# Side-chain changes in a minibinder against a GNAT acetyltransferase

The binder covers a broad surface of a GNAT family acetyltransferase from Eubacteriales: a charged helix, a mostly nonpolar patch with polar loops at its edge, and a stretch of exposed backbone leading to a hydrophobic pocket. Its three helices lie across the first two features, while its C-terminal tail follows that backbone to the pocket.

Target sequence: MNIEGNSIKRIDCSEIQNCFSFWDFEKNIEKRKRIEFEVENNIRIMYAYILNKRYIAGMSLRPMDNRTMYLSYLAVNEEYRNQGIGSEMIRYACQTSKNIGFSYLILNVDHDNTRAGSLYKKLGFSEFKNDGKTIVMCKQLD

Starting binder, 70 residues: VTSFVEFLRLLLRNPDYQQSLRHMARAALGQGASEEEIDAMTRKSLAYARELLRELEAEGIDDADEENRL

Computed backbone of the complex, before any changes:
């Protein structure tokens, strides 16, 4: 039973249409079809943060190798930013990735997005790769 | 920064990718699933990932990176 008023849950393909306030998949048919194909075939798991029956944030997890999970499409509806929801999503991603059997969680952040980079460092991520435009950050899940 | 096609190509060349899909299958089926059910879903997922790569390469599709927007 979920906690009252909010929860993070795995979503299926039919729920992606509820997430267009933070994912721009409605206009990019090719990307939407790819994501739906991956979710339907268990290559990707998508999660949404639901508050009072509204889908207000989401994220994607997909494996990179037998020990490493990749976090992407992390987004929070603009109206709900700066309220700790992003951090809660990331903590959920870490816990669920560990529970599934992965040892590391990685994500990308733009080099000039120092605010997001600082948040990730605060949550235990450290820089793994930097090509001058994009930083790959990694957290060990133990 | 790497495109999705390049990421998928690298995943399919990694000999441990099947094991990663096995983790995903176990999570999807739940703790009561048999090893045979998990194996079957794993093989199916791997076949679909290979098919997806073939389609993307044949059509010349190379999507943008999967941005995080915080």
């Amino acid at each position: 039973m979920n906690i009252e008023g909010n929860s993070i849950k795995r979503i299926d393909c039919s729920e992606i249409q509820n997430c267009f306030s933070f994912w721009d998949f409605e206009k990019n048919i090719e990307k939407r079809k790819r994501i739906e194909f991956e979710v339907e075939n268990n290559i990707r798991i998508m999660y949404a943060y639901i508050l009072n029956k509204r889908y207000i944030a989401g994220m994607s997890l997909r494996p990179m190798d037998n020990r490493t999970m990749y976090l992407s499409y992390l987004a929070v509806n603009e109206e709900y930013r700066n309220q700790g929801i992003g951090s809660e999503m990331i903590r959920y991603a870490c816990q669920t990735s560990k529970n599934i059997g992965f040892s590391y969680l990685i994500l990308n952040v733009d080099h000039d997005n120092t605010r997001a980079g600082s948040l990730y460092k605060k949550l235990g991520f450290s820089e793994f790769k930097n090509d001058g435009k994009t930083i790959v950050m990694c957290k060990q899940l133990d | 920064v790497t495109s999705f096609v390049e990421f998928l190509r690298l995943l399919l060349r990694n000999p441990d990718y099947q094991q990663s899909l096995r983790h995903m299958a176990r999570a999807a089926l739940g703790q009561g699933a048999s090893e045979e059910e998990i194996d079957a879903m794993t093989r199916k997922s791997l076949a679909y990932a290979r098919e997806l790569l073939r389609e993307l390469e044949a059509e010349g599709i190379d999507d943008a990176d999967e941005e995080n927007r915080l």

Every structure here, and every gain, loss or lack of change in binding, comes from computation rather than measurement. Each mutant is compared with the parent sequence, meaning the best design up to that point. Mutations are always in the binder.

## Valine in place of Leu11, tyrosine in place of Met24, asparagine in place of Ile61

Predicted binding is greatly reduced by this trio. In the parent sequence, Leu11 touches target Met64, Ile61 touches target Glu30, and Met24 nestles against target Arg44, Ile45 and Pro63. The mutant cannot be placed reliably on the target, so there are no new contacts to show which mutation does the damage.

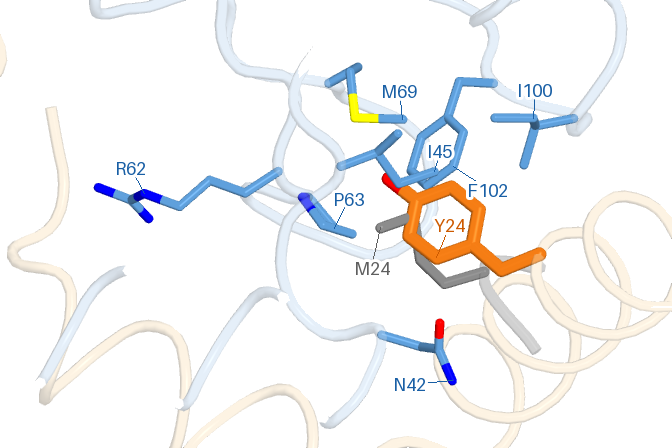
Tyrosine in place of Met24 near target Ile45, Pro63 and Phe102, with the old side chain gray, the new one orange and target residues blue. In every panel, a dashed line is a polar contact in that particular model; the description keeps to bonds found in a majority of the models.

## Phenylalanine in place of Tyr17, tryptophan in place of Ser20

With these two mutations in helix 2, predicted binding is sharply reduced. Tyr17 only grazes the target, whereas Ser20 fits against target Pro63, Asp65 and Phe102. Tryptophan may be too large for that space, but the mutant gives no dependable bound structure and neither mutation is tested alone.

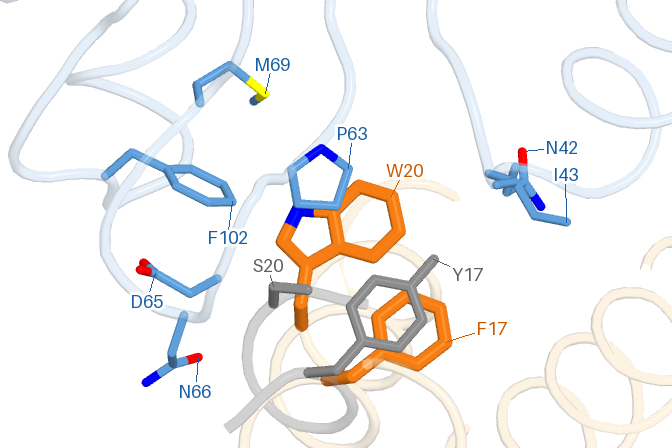
Tryptophan in place of Ser20 and phenylalanine in place of Tyr17, near target Ile43, Pro63, Asp65 and Phe102.

## Phenylalanine in place of Leu70

Ending the tail with phenylalanine leaves predicted binding unchanged. The ring keeps leucine's contacts with target Leu74 and Tyr120 and adds Val76, Gly86 and Leu119. Nearby, the tail gains one hydrogen bond and loses another. The pocket apparently accepts extra bulk without rewarding it, and leucine stays.

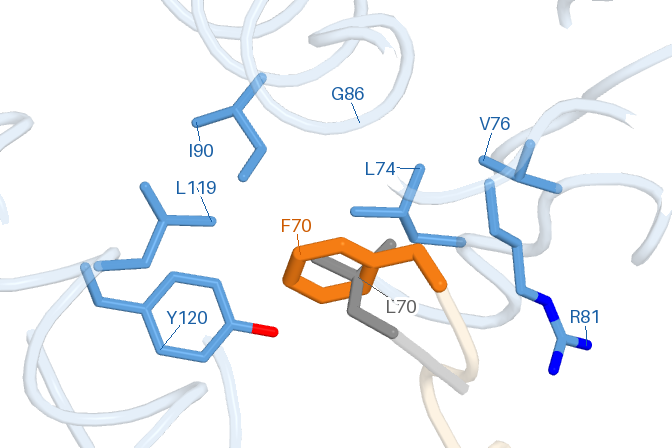
Phenylalanine in place of Leu70, among target Leu74, Val76, Leu119 and Tyr120.

## Glutamate in place of Asp16

Predicted binding is improved by the longer acid, and Glu16 enters the parent sequence. Aspartate, in helix 2, simply rests against target Asn66. Glutamate hydrogen-bonds to that residue's backbone, and binder His23 gains a hydrogen bond to Asn66 too. These bonds plausibly outweigh the closer approach to the negative charge of target Asp65.

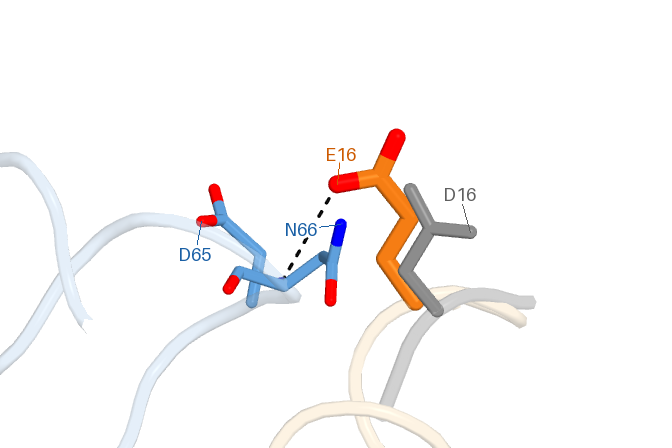
Glutamate in place of Asp16, beside target Asp65 and Asn66.

## Valine in place of Leu70

With valine as the last residue, predicted binding is essentially unchanged, so the parent sequence stands. Valine still meets target Leu74 and Tyr120, and also touches Ala116 and Leu119. Taken with the phenylalanine mutant, this suggests a pocket that tolerates nonpolar side chains of several sizes.

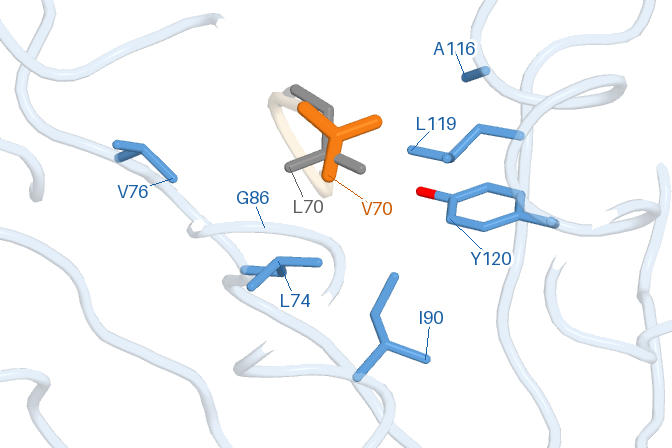
Valine in place of Leu70, among target Leu74, Ala116, Leu119 and Tyr120.

## Glutamine in place of Glu66

Neutralizing this tail residue reduces predicted binding. Glutamate forms salt bridges with target Arg44 and Arg62. Glutamine gives these up and hydrogen-bonds to the backbone of target Phe22 and Asp24, keeping the backbone link to Tyr73. The lost charge is the likely cost, even though binder Asp65 picks up a bridge to target Arg44.

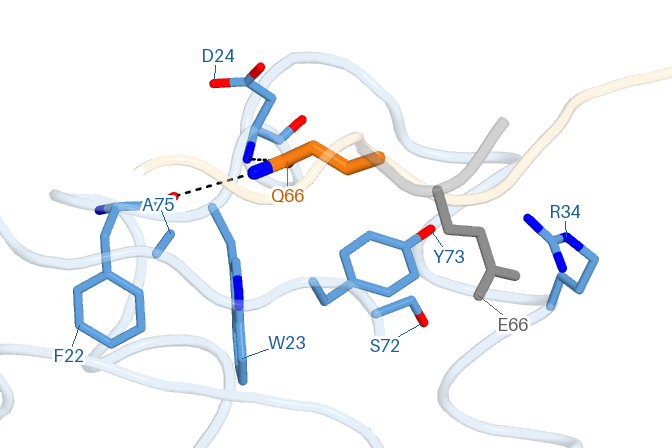
Glutamine in place of Glu66, near target Phe22, Asp24, Ser72 and Tyr73.

## Alanine in place of Tyr48, valine in place of Leu70

Predicted binding is greatly improved, and both mutations are carried forward. Ala48, in helix 3, touches target Phe37 and Asn41 just as tyrosine does. Val70 occupies the pocket and adds a backbone hydrogen bond to target Arg115.

Valine alone is neutral in the same parent sequence, which points to Ala48, by itself or together with valine. A smaller side chain may let the helices settle differently: binder Val1 and Phe7 gain contacts, while Leu11 leaves target Met64.

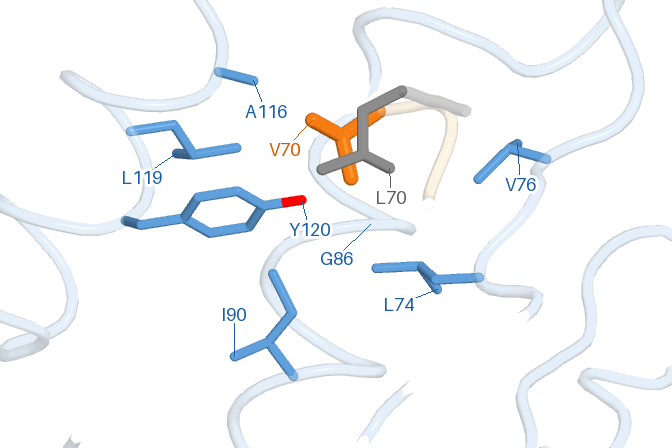
Valine in place of Leu70, with target Leu74, Ala116, Leu119 and Tyr120 around it.

## Isoleucine in place of Val1, glutamine in place of Tyr17, aspartate in place of Ile61

Together these leave predicted binding unchanged, and none is kept. Ile1 loosens the contact that valine makes with target Met64 and Asp65. Binder positions 17 and 61 hardly engage the target before or after, which may explain the tolerance.

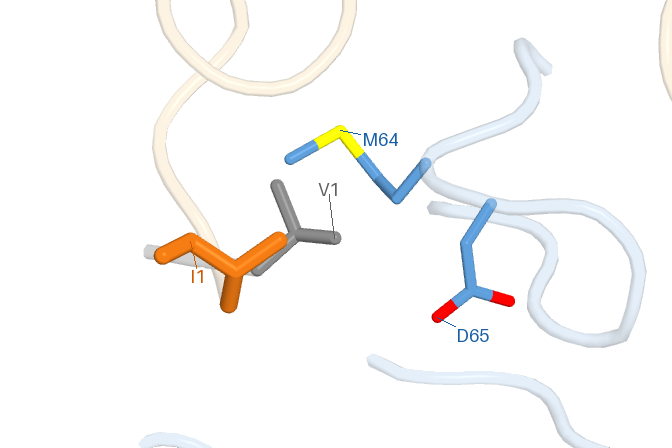
Isoleucine in place of Val1, near target Met64 and Asp65.

## Tyrosine in place of Met24

On its own, this helix 2 mutation reduces predicted binding. Tyrosine retains methionine's neighbors, reaches further to target Met69, Ile100 and Phe102, and hydrogen-bonds to the backbone of target Leu61 and Arg62. However, binder Glu16 and Ser20 lose their backbone hydrogen bonds to target Asn66. The rigid ring may win its contacts by displacing the rest of the helix, so it pays to look beyond the mutated residue.

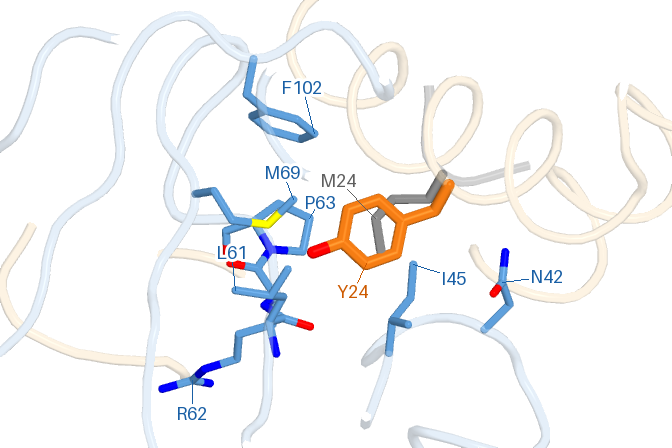
Tyrosine in place of Met24, among target Ile45, Leu61, Arg62, Pro63 and Phe102.

## Lysine in place of Ala25, aspartate in place of Glu51, tyrosine in place of Asp63

This mutant shows greatly reduced predicted binding. Lys25 adds hydrogen bonds to target Asn41 and Asn42, but the shorter Asp51 loses target Phe37. Tyr63 merely leans on target Arg34, where aspartate forms salt bridges with both Arg34 and Arg62. Losing those bridges is a reasonable suspect, though the three effects cannot be separated.

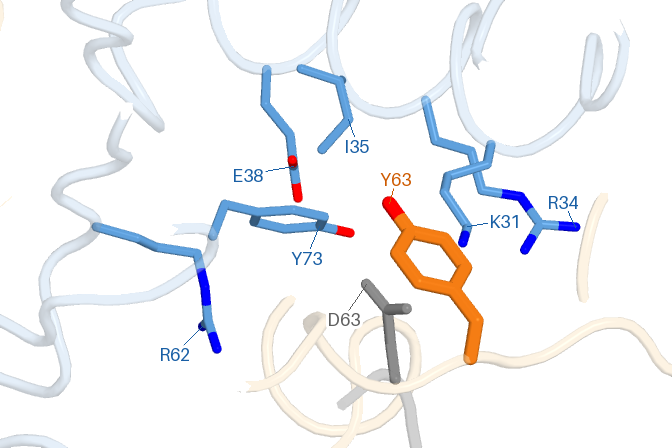
Tyrosine in place of Asp63, near target Lys31, Arg34, Glu38 and Arg62.

## Leucine in place of Phe4, valine in place of Leu11, arginine in place of Gln18

Predicted binding is improved, and all three join the parent sequence. Phe4, in helix 1, touches target Glu38, Ile43, Arg62 and Met64, while leucine keeps only Arg62. Positions 11 and 18 make little or no contact either way. Meanwhile, binder Thr2 gains hydrogen bonds to target Arg62 and Tyr70 and lies against Met64. A better-seated N-terminus could explain the gain, but no single mutation can claim it.

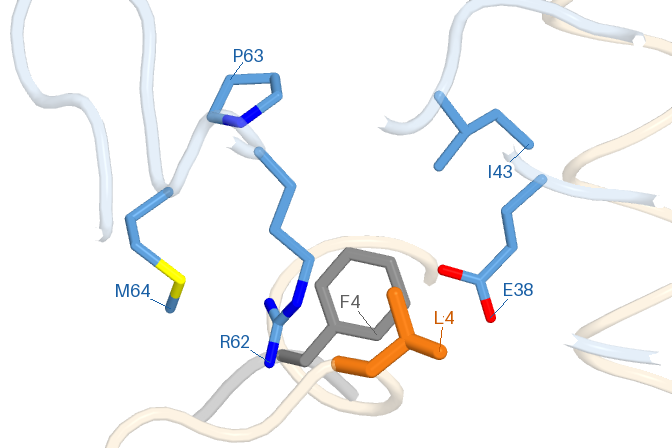
Leucine in place of Phe4, near target Glu38, Ile43, Arg62 and Met64.

## Methionine in place of Ala49, aspartate in place of Glu66, asparagine in place of Arg69

The combination reduces predicted binding. Met49 makes fuller contact with target Ile43. Asp66 gains a salt bridge to target Lys31 but loses its backbone pairing with Tyr73, and Asn69 lacks arginine's hydrogen bond to target Phe22. Weaker anchoring of the tail is one possible cause.

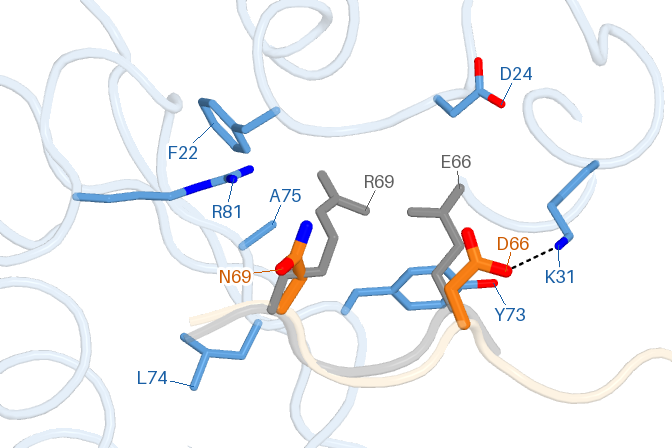
Asparagine in place of Arg69 and aspartate in place of Glu66, near target Phe22, Lys31, Tyr73 and Leu74.

## Leucine in place of Gln19

Predicted binding is unchanged with leucine at this helix 2 position, so glutamine stays. A backbone hydrogen bond to target Asn66 gives way to simple packing against the same residue, seemingly an even trade.

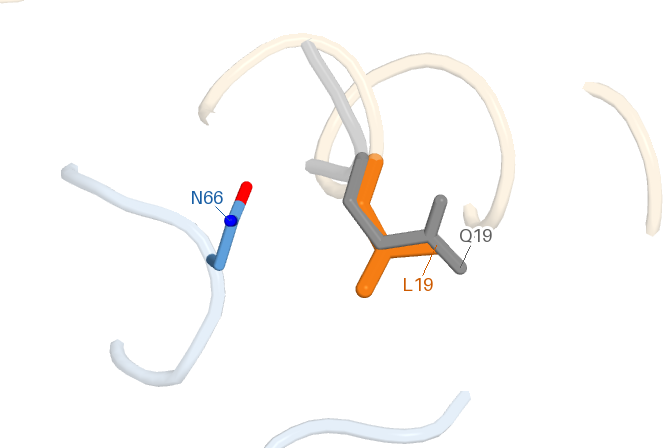
Leucine in place of Gln19, beside target Asn66.

## Leucine in place of His23

Leucine one turn further along also leaves predicted binding unchanged and is not adopted. It covers target Gly101 and Phe102 as histidine does, and adds Ile100. Either side chain appears able to shield this nonpolar edge.

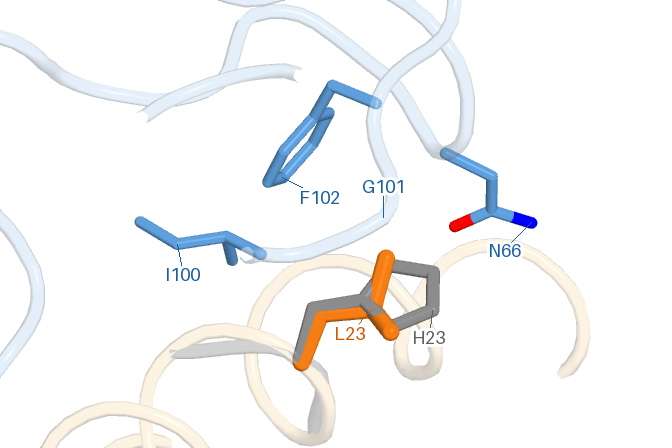
Leucine in place of His23, near target Ile100, Gly101 and Phe102.

## Glutamate in place of Asp63

Lengthening this loop acid leaves predicted binding about the same, and aspartate remains. In the current parent sequence Asp63 only brushes target Arg34, whereas glutamate forms salt bridges with target Lys31 and Arg34. Binder Glu51 loses target Phe37, but the contacts do not clearly explain why the bridges bring no benefit.

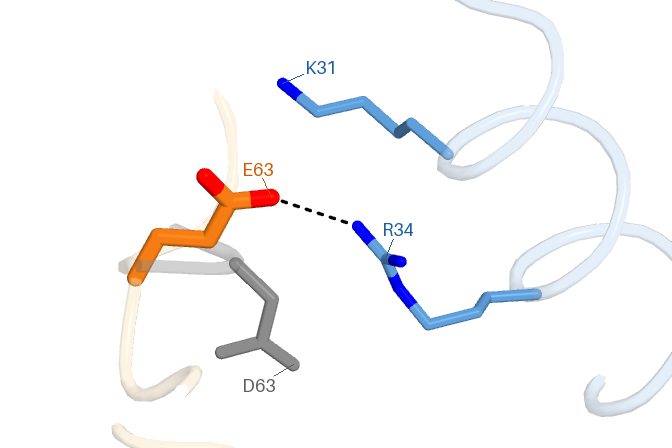
Glutamate in place of Asp63, beside target Lys31 and Arg34.

## Leucine in place of Ala27, glycine in place of Arg69

For this pair, predicted binding is reduced. Leu27 keeps alanine's contact with target Ile100 and adds Ile45. Gly69 loses both of arginine's hydrogen bonds, to the backbones of target Phe22 and Leu74. Flexible glycine may loosen the tail, although a cost from the larger Leu27 cannot be excluded.

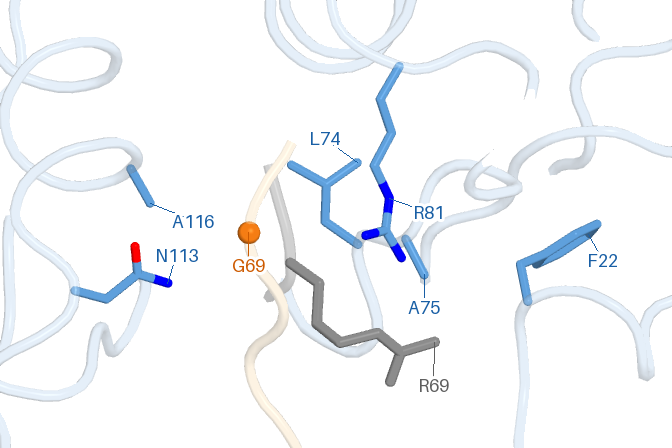
Glycine in place of Arg69, near target Phe22, Leu74 and Arg81.

## The resulting design and what the target favors

The best design overall carries leucine in place of Phe4, valine in place of Leu11, glutamate in place of Asp16, arginine in place of Gln18, alanine in place of Tyr48 and valine in place of Leu70. Its predicted binding is greatly improved over the start, and its interface is modelled with confidence.

Final sequence: VTSLVEFLRLVLRNPEYRQSLRHMARAALGQGASEEEIDAMTRKSLAAARELLRELEAEGIDDADEENRV

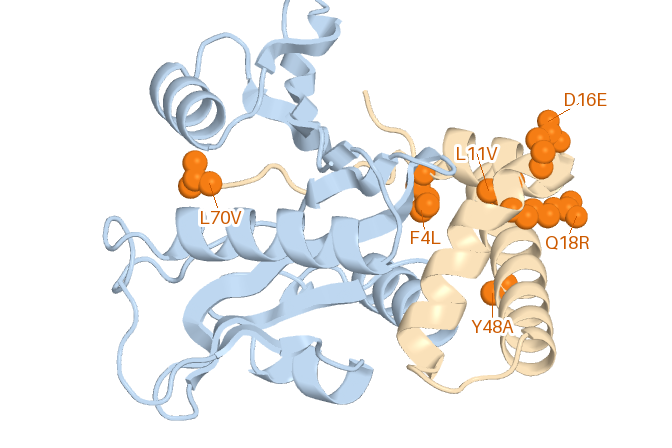
The whole final complex, with the target pale blue, the binder pale orange and side chains that differ from the start as orange spheres.

On the binder's helices, the predictions favor modest side chains: alanine at 48 against target Phe37, serine at 20 and flexible methionine at 24 around target Pro63, and leucine at 4, at least alongside Val11 and Arg18. Glutamate is preferred to aspartate at 16, beside target Asn66.

In the tail, they favor acidic residues facing target Arg44 and Arg62, a role held in the final design by binder Asp65. Binder Glu66, Asn68 and Arg69 supply hydrogen bonds to the backbone of target Tyr73 and Leu74, and position 70 suits a nonpolar residue anywhere from valine to phenylalanine in size.

The predictions argue against tyrosine at 24 or 48 and against neutralizing Glu66. On the weaker evidence of combined mutations, they also discourage large aromatics at 20 or 63 and changes that break the tail's hydrogen bonds to the target backbone.